Biochemist: A lone glutamate sits among phenylalanines, a leucine and a methionine at this site. It belongs to our target, a lipocalin-like domain-containing protein from Deefgea.

The target sequence: MSQSSKPSMLGSWQLVTGECRDDSSGEQVQYQAVQCRSLKVLSETHFSFITYQGGEFYFAAGGRYCCEGEQYTEWLDFASHPSMQNREFVFQFRIEGDLWHNTRWENGVQVEHEIWRRLDAQ

The starting antibody Fv: VH: EVQLQQSGPELVRPGASMKISCKASGYILLLARMNWVKQSHGKNLEWIGLIIYYDDSTSYNQKFKGKATLTVDKSSSTAYMELLSLTSEDSAVYYCARYDQFIYYNVRFRYWGQGTTLTVSS VL: QAVVTQESALTTSPGETVTLTCRSSTGAITTGHSVNWVQEKPDHLFTGLIGGTGNRLPGVPARFSGSLIGDKAALTITGAQTEDEAIYFCALVHKGVRVFGGGTKLTVL

Computed backbone of the complex, before any changes:
């Protein structure tokens, strides 16, 4: 734990790696294999992030977040894709040093795992 | 919102080849997969195969290997299916159906084209 | 390759709950499969309803739900409406292979 305040989420984060489950094949898809780069910035109450794939803009979103216990929740008040606006997403999270792990589960199956690295020393 | 626009109806002779286009408008998602489906007179649906936009990888129903060839042109967001050595059994309505699985949040979108009627007659 | 079987036709009334089923010739449908449900309305208008067996797609009314019941997959319409009259197809997805059922014509009287 490296944080100086209650929410250790404050600051800037860069996506290190991640994977999601492909519904069509049942296999995991690695974010590095599709050249995904993302920057996420959190204030005390809000998040925002921008994702590029192969140097091209892919997706951006922002909104409120909260942490309760091991849960990290995002509300996408704004999103570049209209169908993603006003959606709520709940993750199980943990912070290990400068790494932030987020996982999502559906019906007992892990469907998403993201790892973010803190960029700011503050 | 994504819309899929297919090329118009075709009347062709046995033994010919033909190519159906499916142009997507709207957002391009990282895990977009273009599926192709055949609907025969009895309203039966058969999956022909899919192609992944990112790396052009394909998966075919064994029944359609050698009959169908799937390609994409990422710069125009257009997918193509070429049907070879046409016979009267190939007369059907053909659909493109795009499955988008978003790498974040594991959100899924499914879109269908309007269909392309193929008539193979002597 | 699997044969996927659906009821050929079902009749219901507005406000009633109706369940459509989807069965595989190769055995029970399990969480190791994925089942999609698609609605076809006149003039070849296809709309996706359910993906991943139980995940309602964006914009689909809450009265539609997907599940596994015994050895089968199911689409349940809780409080059917007259606009739900359509043909419903399931597609069984396993290891990247997709097989459609024959479709169920739902009549709402």
């Amino acid at each position: 734990m490296s944080q100086s305040s209650k929410p250790s989420m404050l600051g800037s984060w860069q996506l290190v790696t991640g994977e999601c489950r492909d519904d069509s094949s049942g296999e995991q898809v690695q974010y590095q294999a599709v050249q995904c780069r993302s920057l996420k910035v959190l204030s005390e109450t809000h998040f925002s992030f921008i994702t590029y794939q192969g140097g091209e803009f892919y997706f951006a979103a922002g909104g409120r977040y909260c942490c309760e216990g091991e849960q990290y929740t995002e509300w996408l008040d704004f999103a570049s894709h209209p169908s993603m606006q006003n959606r709520e997403f709940v993750f199980q999270f943990r912070i290990e040093g400068d790494l932030w792990h987020n996982t999502r589960w559906e019906n007992g199956v892990q469907v998403e795992h993201e790892i973010w690295r803190r960029l700011d020393a503050q | 919102e994504v819309q899929l626009q297919q090329s118009g109806p075709e009347l062709v002779r046995p033994g010919a080849s033909m190519k159906i286009s499916c142009k997507a408008s709207g957002y391009i998602l990282l895990l977009a997969r273009m599926n192709w489906v055949k609907q025969s007179h009895g309203k039966n649906l058969e999956w022909i195969g899919l192609i992944i936009y990112y790396d052009d990888s394909t998966s075919y129903n064994q029944k359609f290997k050698g009959k169908a060839t799937l390609t994409v042109d990422k710069s125009s967001s257009t997918a193509y299916m070429e049907l070879l050595s046409l016979t009267s059994e190939d007369s059907a309505v053909y659909y493109c159906a795009r499955y988008d699985q978003f790498i974040y949040y594991n959100v899924r979108f499914r879109y269908w084209g309007q269909g392309t009627t193929l008539t193979v007659s002597s | 390759q699997a044969v996927v079987t659906q009821e050929s036709a079902l009749t219901t009334s507005p406000g009633e709950t109706v369940t459509l089923t989807c069965r595989s010739s190769t055995g029970a449908i399990t969480t190791g499969h994925s089942v999609n449900w698609v609605q076809e309305k006149p003039d070849h208008l296809f709309t996706g309803l359910i993906g991943g067996t139980g995940n309602r797609l964006p914009g689909v009314p809450a009265r539609f739900s997907g599940s596994l019941i015994g050895d089968k997959a199911a689409l349940t319409i809780t409080g059917a409406q007259t606009e739900d009259e359509a043909i419903y197809f399931c597609a069984l997805v396993h290891k990247g292979v997709r097989v459609f059922g024959g479709g169920t014509k739902l009549t709402v009287l």

How do they meet?

Structural biologist: That glutamate, Glu74, hydrogen-bonds to heavy Tyr105 of CDR-H3. Every structure and outcome here is a model's prediction, plausible but unverified by measurement. Numbering is sequential along each chain; antibody residues are marked heavy or light, and unmarked ones are the target's. The template is the best design so far.

Biochemist: The first step is heavy L30Q/F109P/Y111N with light R98K. Heavy Leu30 touches Val34, Gln53 and Tyr58, and heavy Phe109 touches Ser83 and Met84; the others graze His81 and Ser24. Tighter, looser or the same?

Structural biologist: Looser, by prediction, with no reliable pose. Losing two hydrophobic side chains may be responsible.

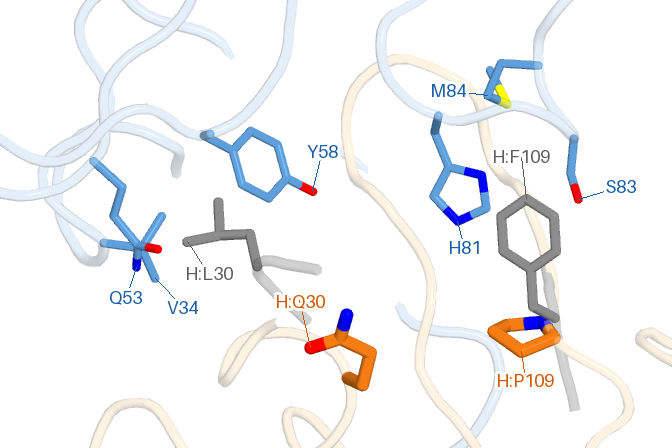
Heavy L30Q/F109P overlaid on the earlier pose near target Tyr58 and Met84, with old side chains gray, new ones orange and target residues blue. Throughout, dashed lines are the polar contacts of just the one model drawn; the text goes by what most predictions agree on, which may be fewer bonds.

Biochemist: Next, heavy L30P/F102L/I103F/R108P. Beyond heavy Leu30's contacts, heavy Phe102 touches Phe59 and Met84, heavy Ile103 touches Cys20, Tyr31, Cys36 and Tyr58, and heavy Arg108 pairs with Asp23 and Glu106. What happens to complex formation?

Structural biologist: It is predicted to be disfavoured, and the pose is uncertain. Proline cannot keep arginine's salt bridges, which may contribute.

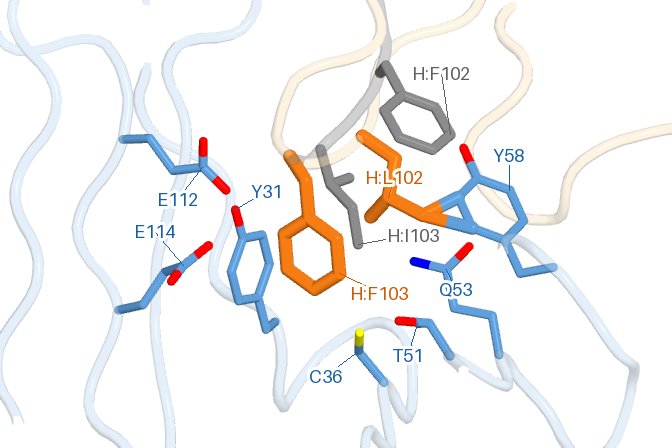
Heavy I103F/F102L near target Tyr31, Cys36 and Tyr58.

Biochemist: Heavy Y54R/F102L replaces a tyrosine skimming Val34 and Gln53, and that same phenylalanine. Is weaker binding predicted?

Structural biologist: No, far better binding is predicted, so this becomes the template. Heavy Leu102 keeps Phe59 and Met84 and adds Tyr58, while heavy Arg54 only brushes Val34. Leucine may fit between those aromatic rings more easily, though either swap could matter.

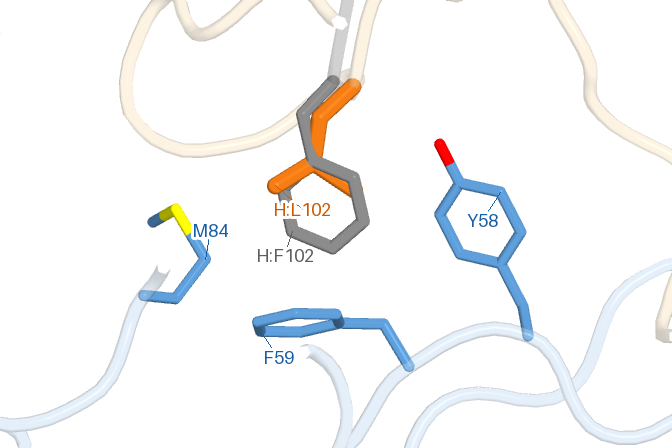
Heavy F102L with target Tyr58, Phe59 and Met84.

Biochemist: In heavy I28R/R54Q, the old residues just graze Tyr58 and Val34, respectively. Weaker or stronger?

Structural biologist: Neither, as modelled, so the template stays. Heavy Arg28 finds no lasting partner and heavy Gln54 skims Gln53. Both positions seem peripheral in this pose.

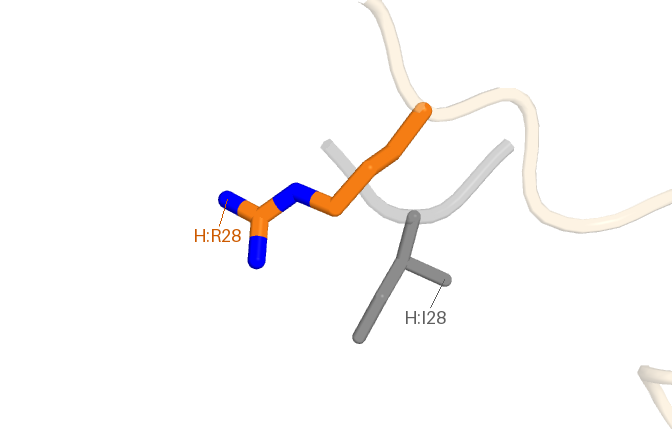
Heavy I28R, with the old binder overlaid on the new pose and no target residue close enough to draw.

Biochemist: Now heavy L30P/Y99F. The leucine touches Val34, Cys36, Gln53 and Tyr58; the tyrosine hydrogen-bonds to Asp23. Your verdict?

Structural biologist: Tighter, the model predicts, and both swaps carry forward. Heavy Pro30 rests on Phe57 and Tyr58, heavy Phe99 lets go of the target, and heavy Tyr27 gains packing against Ser80, His81 and Pro82. Proline's rigid ring may help seat CDR-H1.

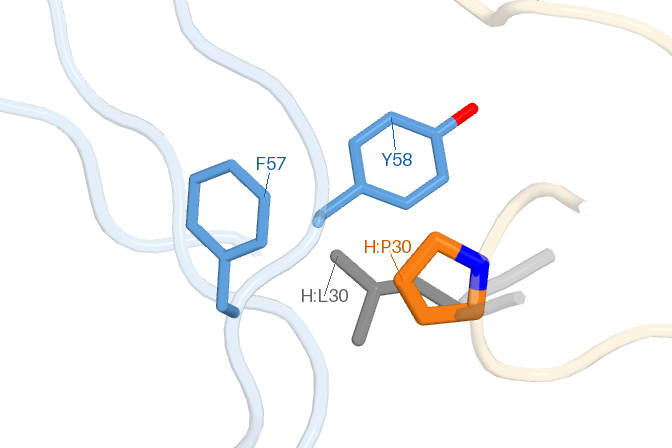
Heavy L30P near target Phe57 and Tyr58, with the old binder overlaid on the new pose.

Biochemist: Take heavy Y53R/I103L/Y104H with light R98K. Heavy Tyr53 has no steady partner, heavy Ile103 touches Cys20, Tyr31 and Tyr58, and heavy Tyr104 hydrogen-bonds to Thr51 amid aromatic rings and Glu114. Light Arg98 grazes Asp23 and Ser24. How does complex formation respond?

Structural biologist: It is predicted to be favoured, giving a new template. Heavy Arg53 forms a salt bridge with Glu56, and heavy His104 hydrogen-bonds to both Thr51 and Glu114. Heavy Leu103 keeps Cys20 and Tyr31; light Lys98 makes no stable contact. The new polar pairings plausibly help, though neither is isolated.

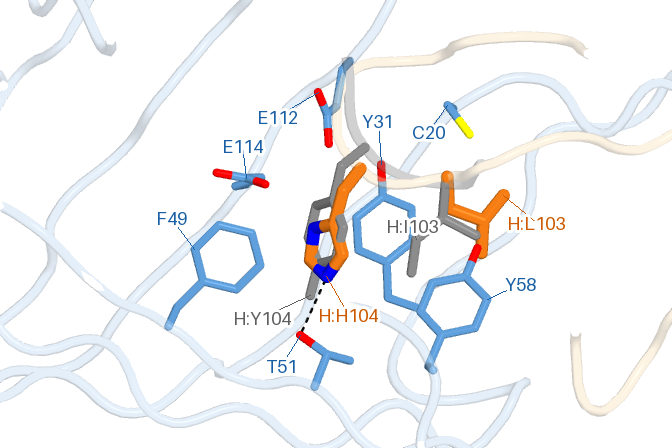
Heavy Y104H/I103L with target Cys20, Tyr31, Thr51 and Glu114.

Biochemist: Then heavy H104A with light G96R. The histidine also packs against Phe49, Tyr58 and Phe59; the glycine skims Ser24 and Ser25. Is weaker binding expected here?

Structural biologist: Yes, much weaker binding is expected. Heavy Ala104 loses both hydrogen bonds and hardly reaches its neighbours, while light Arg96 only brushes Ser25. Alanine probably leaves the pocket underfilled.

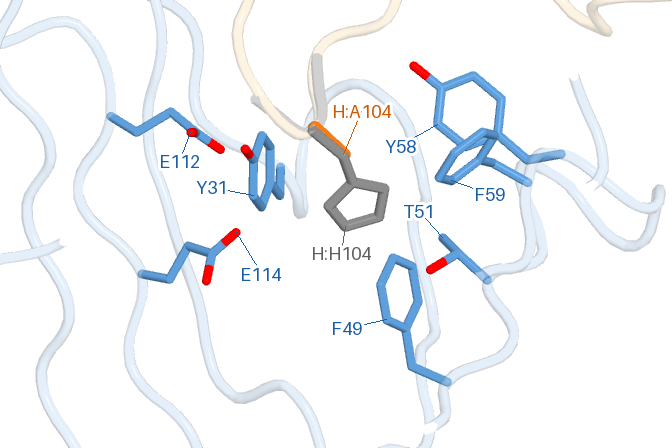
Heavy H104A with target Phe49, Thr51, Tyr58 and Glu114.

Biochemist: For heavy Y27Q/R53K, the tyrosine hydrogen-bonds to Ser80 and the Tyr58 backbone and touches His81; the arginine pairs with Glu56. Weaker or stronger?

Structural biologist: Far weaker, by prediction. Heavy Gln27 keeps only His81, and heavy Lys53 makes no salt bridge. Positive charge alone seems insufficient, perhaps because lysine lacks arginine's reach, though the lost tyrosine could matter as much.

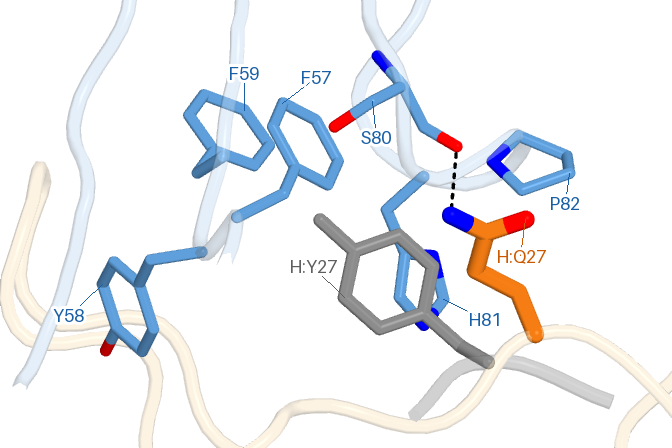
Heavy Y27Q with target Tyr58, Ser80 and His81.

Biochemist: Consider heavy Y105W with light V93P. The tyrosine binds Glu74 amid Phe49, Phe59, Leu76, Met84, Phe89 and Phe91; the valine grazes Asp23 and Ser24. Tighter, looser or unchanged?

Structural biologist: Much looser, as computed. Yet heavy Trp105 keeps the same partners, and light Pro93 still grazes Ser24. Heavy His104 loses Phe59, which hints at crowding, but the contacts hardly explain so large a drop.

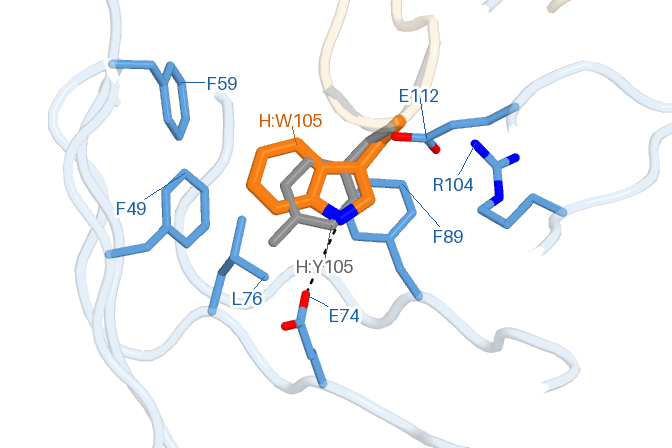
Heavy Y105W with target Phe49, Phe59, Glu74 and Phe89.

Biochemist: Next, heavy L31V with light G52M. The leucine touches Gln53, and the glycine skims Asp23. What do you predict for the complex?

Structural biologist: Its formation is predicted to be disfavoured. Heavy Val31 keeps Gln53 and light Met52 reaches Arg21 and Asp23, but light Ser34 loses its packing on Asp23, and heavy Pro30 loses Gln53. Methionine's bulk may disturb that polar loop.

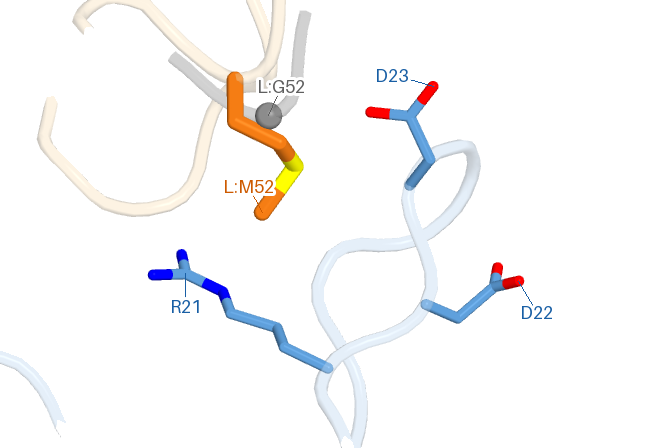
Light G52M with target Arg21, Asp22 and Asp23.

Biochemist: And heavy P30H with light S34N? The proline now touches Gln53, Glu56 and Tyr58; the serine hydrogen-bonds to Asp23. Is binding expected to suffer?

Structural biologist: Yes, a large loss is predicted. Heavy His30 hydrogen-bonds to Glu56 but leaves Gln53 and Tyr58, and heavy Arg53's salt bridge disappears. Light Asn34 bonds to Asp23's backbone. The histidine may compete with the arginine for Glu56.

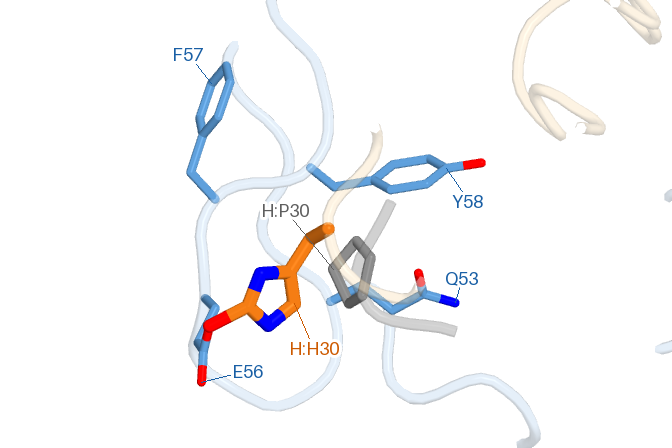
Heavy P30H with target Gln53, Glu56 and Tyr58.

Biochemist: Heavy L103H/Y105V changes the leucine against Cys20 and Tyr31, and the tyrosine bonded to Glu74. Weaker or stronger?

Structural biologist: Much weaker, in the model. Heavy His103 keeps its contacts and adds a hydrogen bond to Asp22, but heavy Val105 loses Glu74 and packs only against Met84. Valine is probably too short for that aromatic pocket.

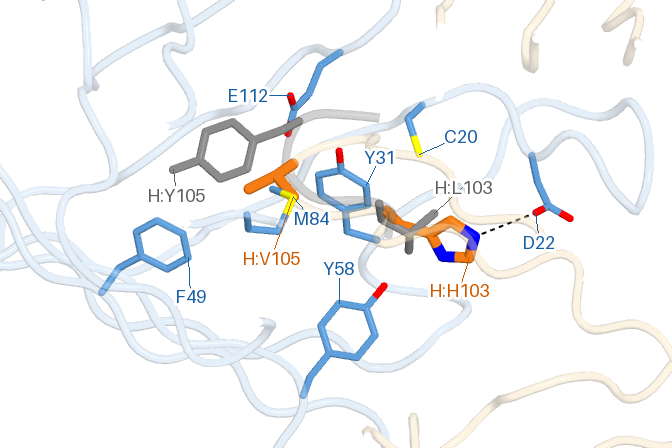
Heavy Y105V/L103H with target Asp22, Tyr31, Phe49 and Met84.

Biochemist: Now heavy Y27S/R54G/Y105A/R108Y. The tyrosines hold Ser80 and Glu74, respectively; heavy Arg54 now pairs with Glu56, and heavy Arg108 with Asp23. The verdict?

Structural biologist: Far looser, by prediction, with no trustworthy pose. Removing both rings and both charges probably strips away several anchors together.

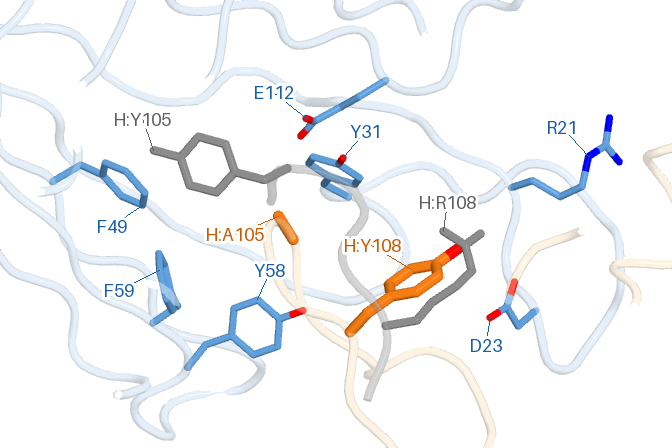
Heavy Y105A/R108Y overlaid on the earlier pose near target Asp23, Phe49 and Phe59.

Biochemist: Take heavy R33L/R53N/H104Y/F109S. In order, the old residues engage Ser24; Glu56; Thr51 and Glu114; and His81, Ser83 and Met84. How does complex formation fare?

Structural biologist: It is predicted to be strongly disfavoured, without a dependable pose. Earlier templates tolerated heavy Tyr104, so I suspect the lost arginines and phenylalanine more.

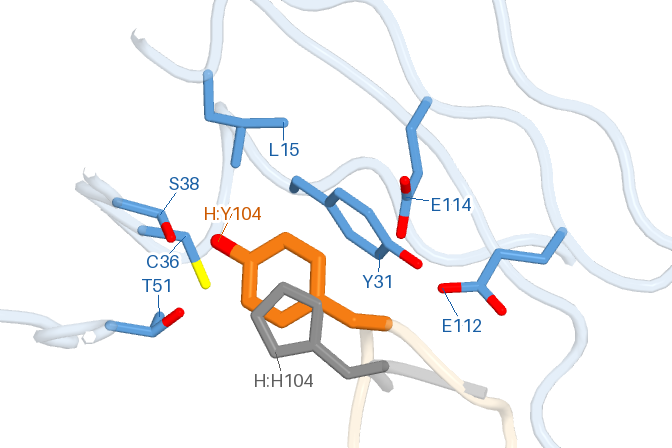
Heavy H104Y with target Tyr31, Thr51 and Glu114.

Biochemist: Heavy P30L/R53Y restores starting residues in place of the proline on Gln53, Glu56 and Tyr58 and the arginine paired with Glu56. Is weaker binding predicted for this variant?

Structural biologist: Yes, weaker binding is predicted. Heavy Leu30 touches only Glu56, and heavy Tyr53 has no steady partner. That suggests the proline's packing, the salt bridge or both are useful.

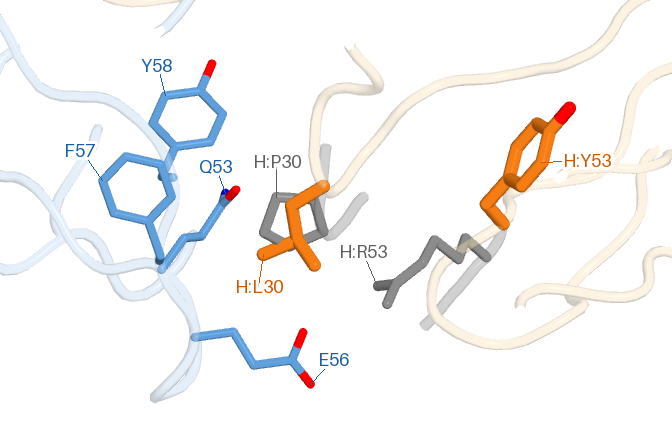
Heavy P30L/R53Y with target Gln53, Glu56 and Tyr58.

Biochemist: Then heavy L102Y/L103F/V107I with light V97L. Heavy Leu102 touches Tyr58, Phe59 and Met84; heavy Leu103, Cys20 and Tyr31; heavy Val107, Met84 and Phe89. Light Val97 has no regular contact. Weaker or stronger?

Structural biologist: Weaker, as modelled. Heavy Tyr102 trades Met84 for His81, heavy Phe103 gains Asp22 and Val34 but loses its backbone bond to Tyr31, and heavy Ile107 loses Phe89. Light Leu97 stays uninvolved. The larger side chains may shift CDR-H3.

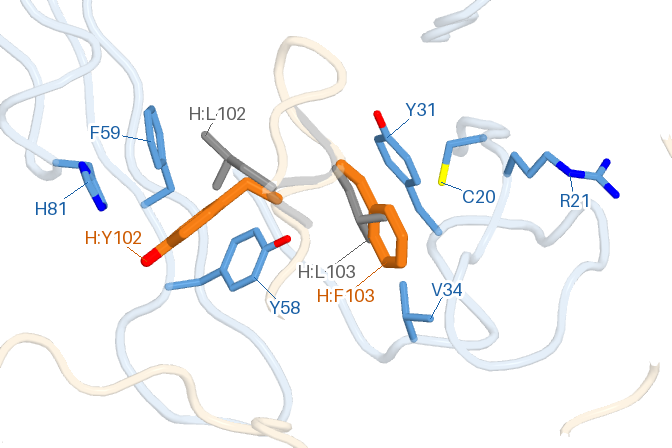
Heavy L103F/L102Y with target Tyr31, Val34, Tyr58 and His81.

Biochemist: Heavy P30K/F109Q replaces the proline on Gln53, Glu56 and Tyr58, and the phenylalanine on His81, Ser83 and Met84. Tighter, looser or the same?

Structural biologist: Far looser, the model says. Heavy Lys30 only grazes Glu56 and Phe57, heavy Gln109 just hydrogen-bonds to Ser83, and heavy Arg53 loses its salt bridge. Flexible polar side chains seem poor substitutes for these rings.

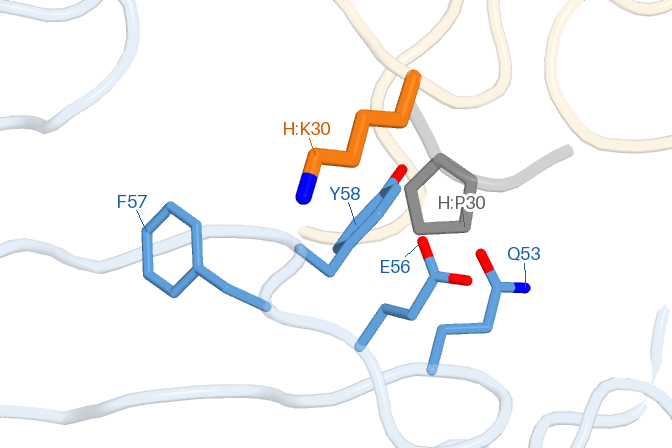
Heavy P30K with target Glu56, Phe57 and Tyr58.

Biochemist: Which design comes out best?

Structural biologist: The template from step six, carrying heavy L30P/Y53R/Y54R/Y99F/F102L/I103L/Y104H and light R98K. Its interface is confidently modelled, and it is predicted to bind far better than the start.

Its sequence: VH: EVQLQQSGPELVRPGASMKISCKASGYILPLARMNWVKQSHGKNLEWIGLIIRRDDSTSYNQKFKGKATLTVDKSSSTAYMELLSLTSEDSAVYYCARFDQLLHYNVRFRYWGQGTTLTVSS VL: QAVVTQESALTTSPGETVTLTCRSSTGAITTGHSVNWVQEKPDHLFTGLIGGTGNRLPGVPARFSGSLIGDKAALTITGAQTEDEAIYFCALVHKGVKVFGGGTKLTVL

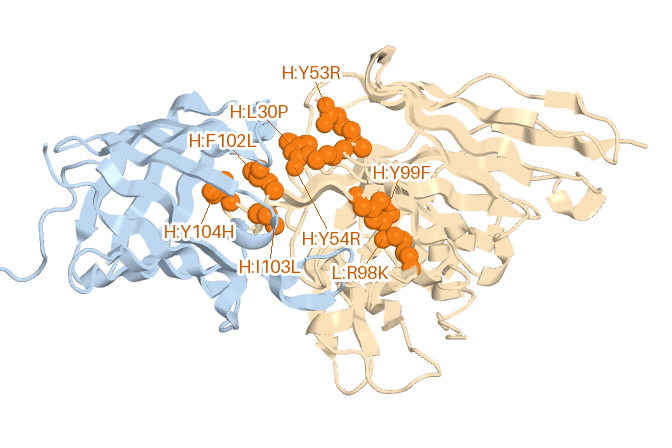
The whole final complex, with the target pale blue, the binder pale orange and side chains that differ from the start as orange spheres.

Biochemist: So what does this target want?

Structural biologist: No swap appears alone, so individual preferences are inferences. The predictions favor a CDR-H3 core with heavy Tyr105 filling the aromatic pocket and bonding to Glu74, heavy His104 linking Thr51 and Glu114, leucines at heavy 102 and 103, and heavy Val107 and Phe109 against Met84.

Around it, they favor heavy Tyr27 at Ser80, compact heavy Pro30 against Tyr58, and arginines facing acids: heavy 53 and 54 at Glu56, heavy 108 and 110 at Asp23.

They argue against shrinking heavy 104 or 105, enlarging the core's hydrophobic residues, putting polar side chains at heavy 30 or 109, and adding bulk beside Asp23. An extra hydrogen bond seems poor compensation for lost packing.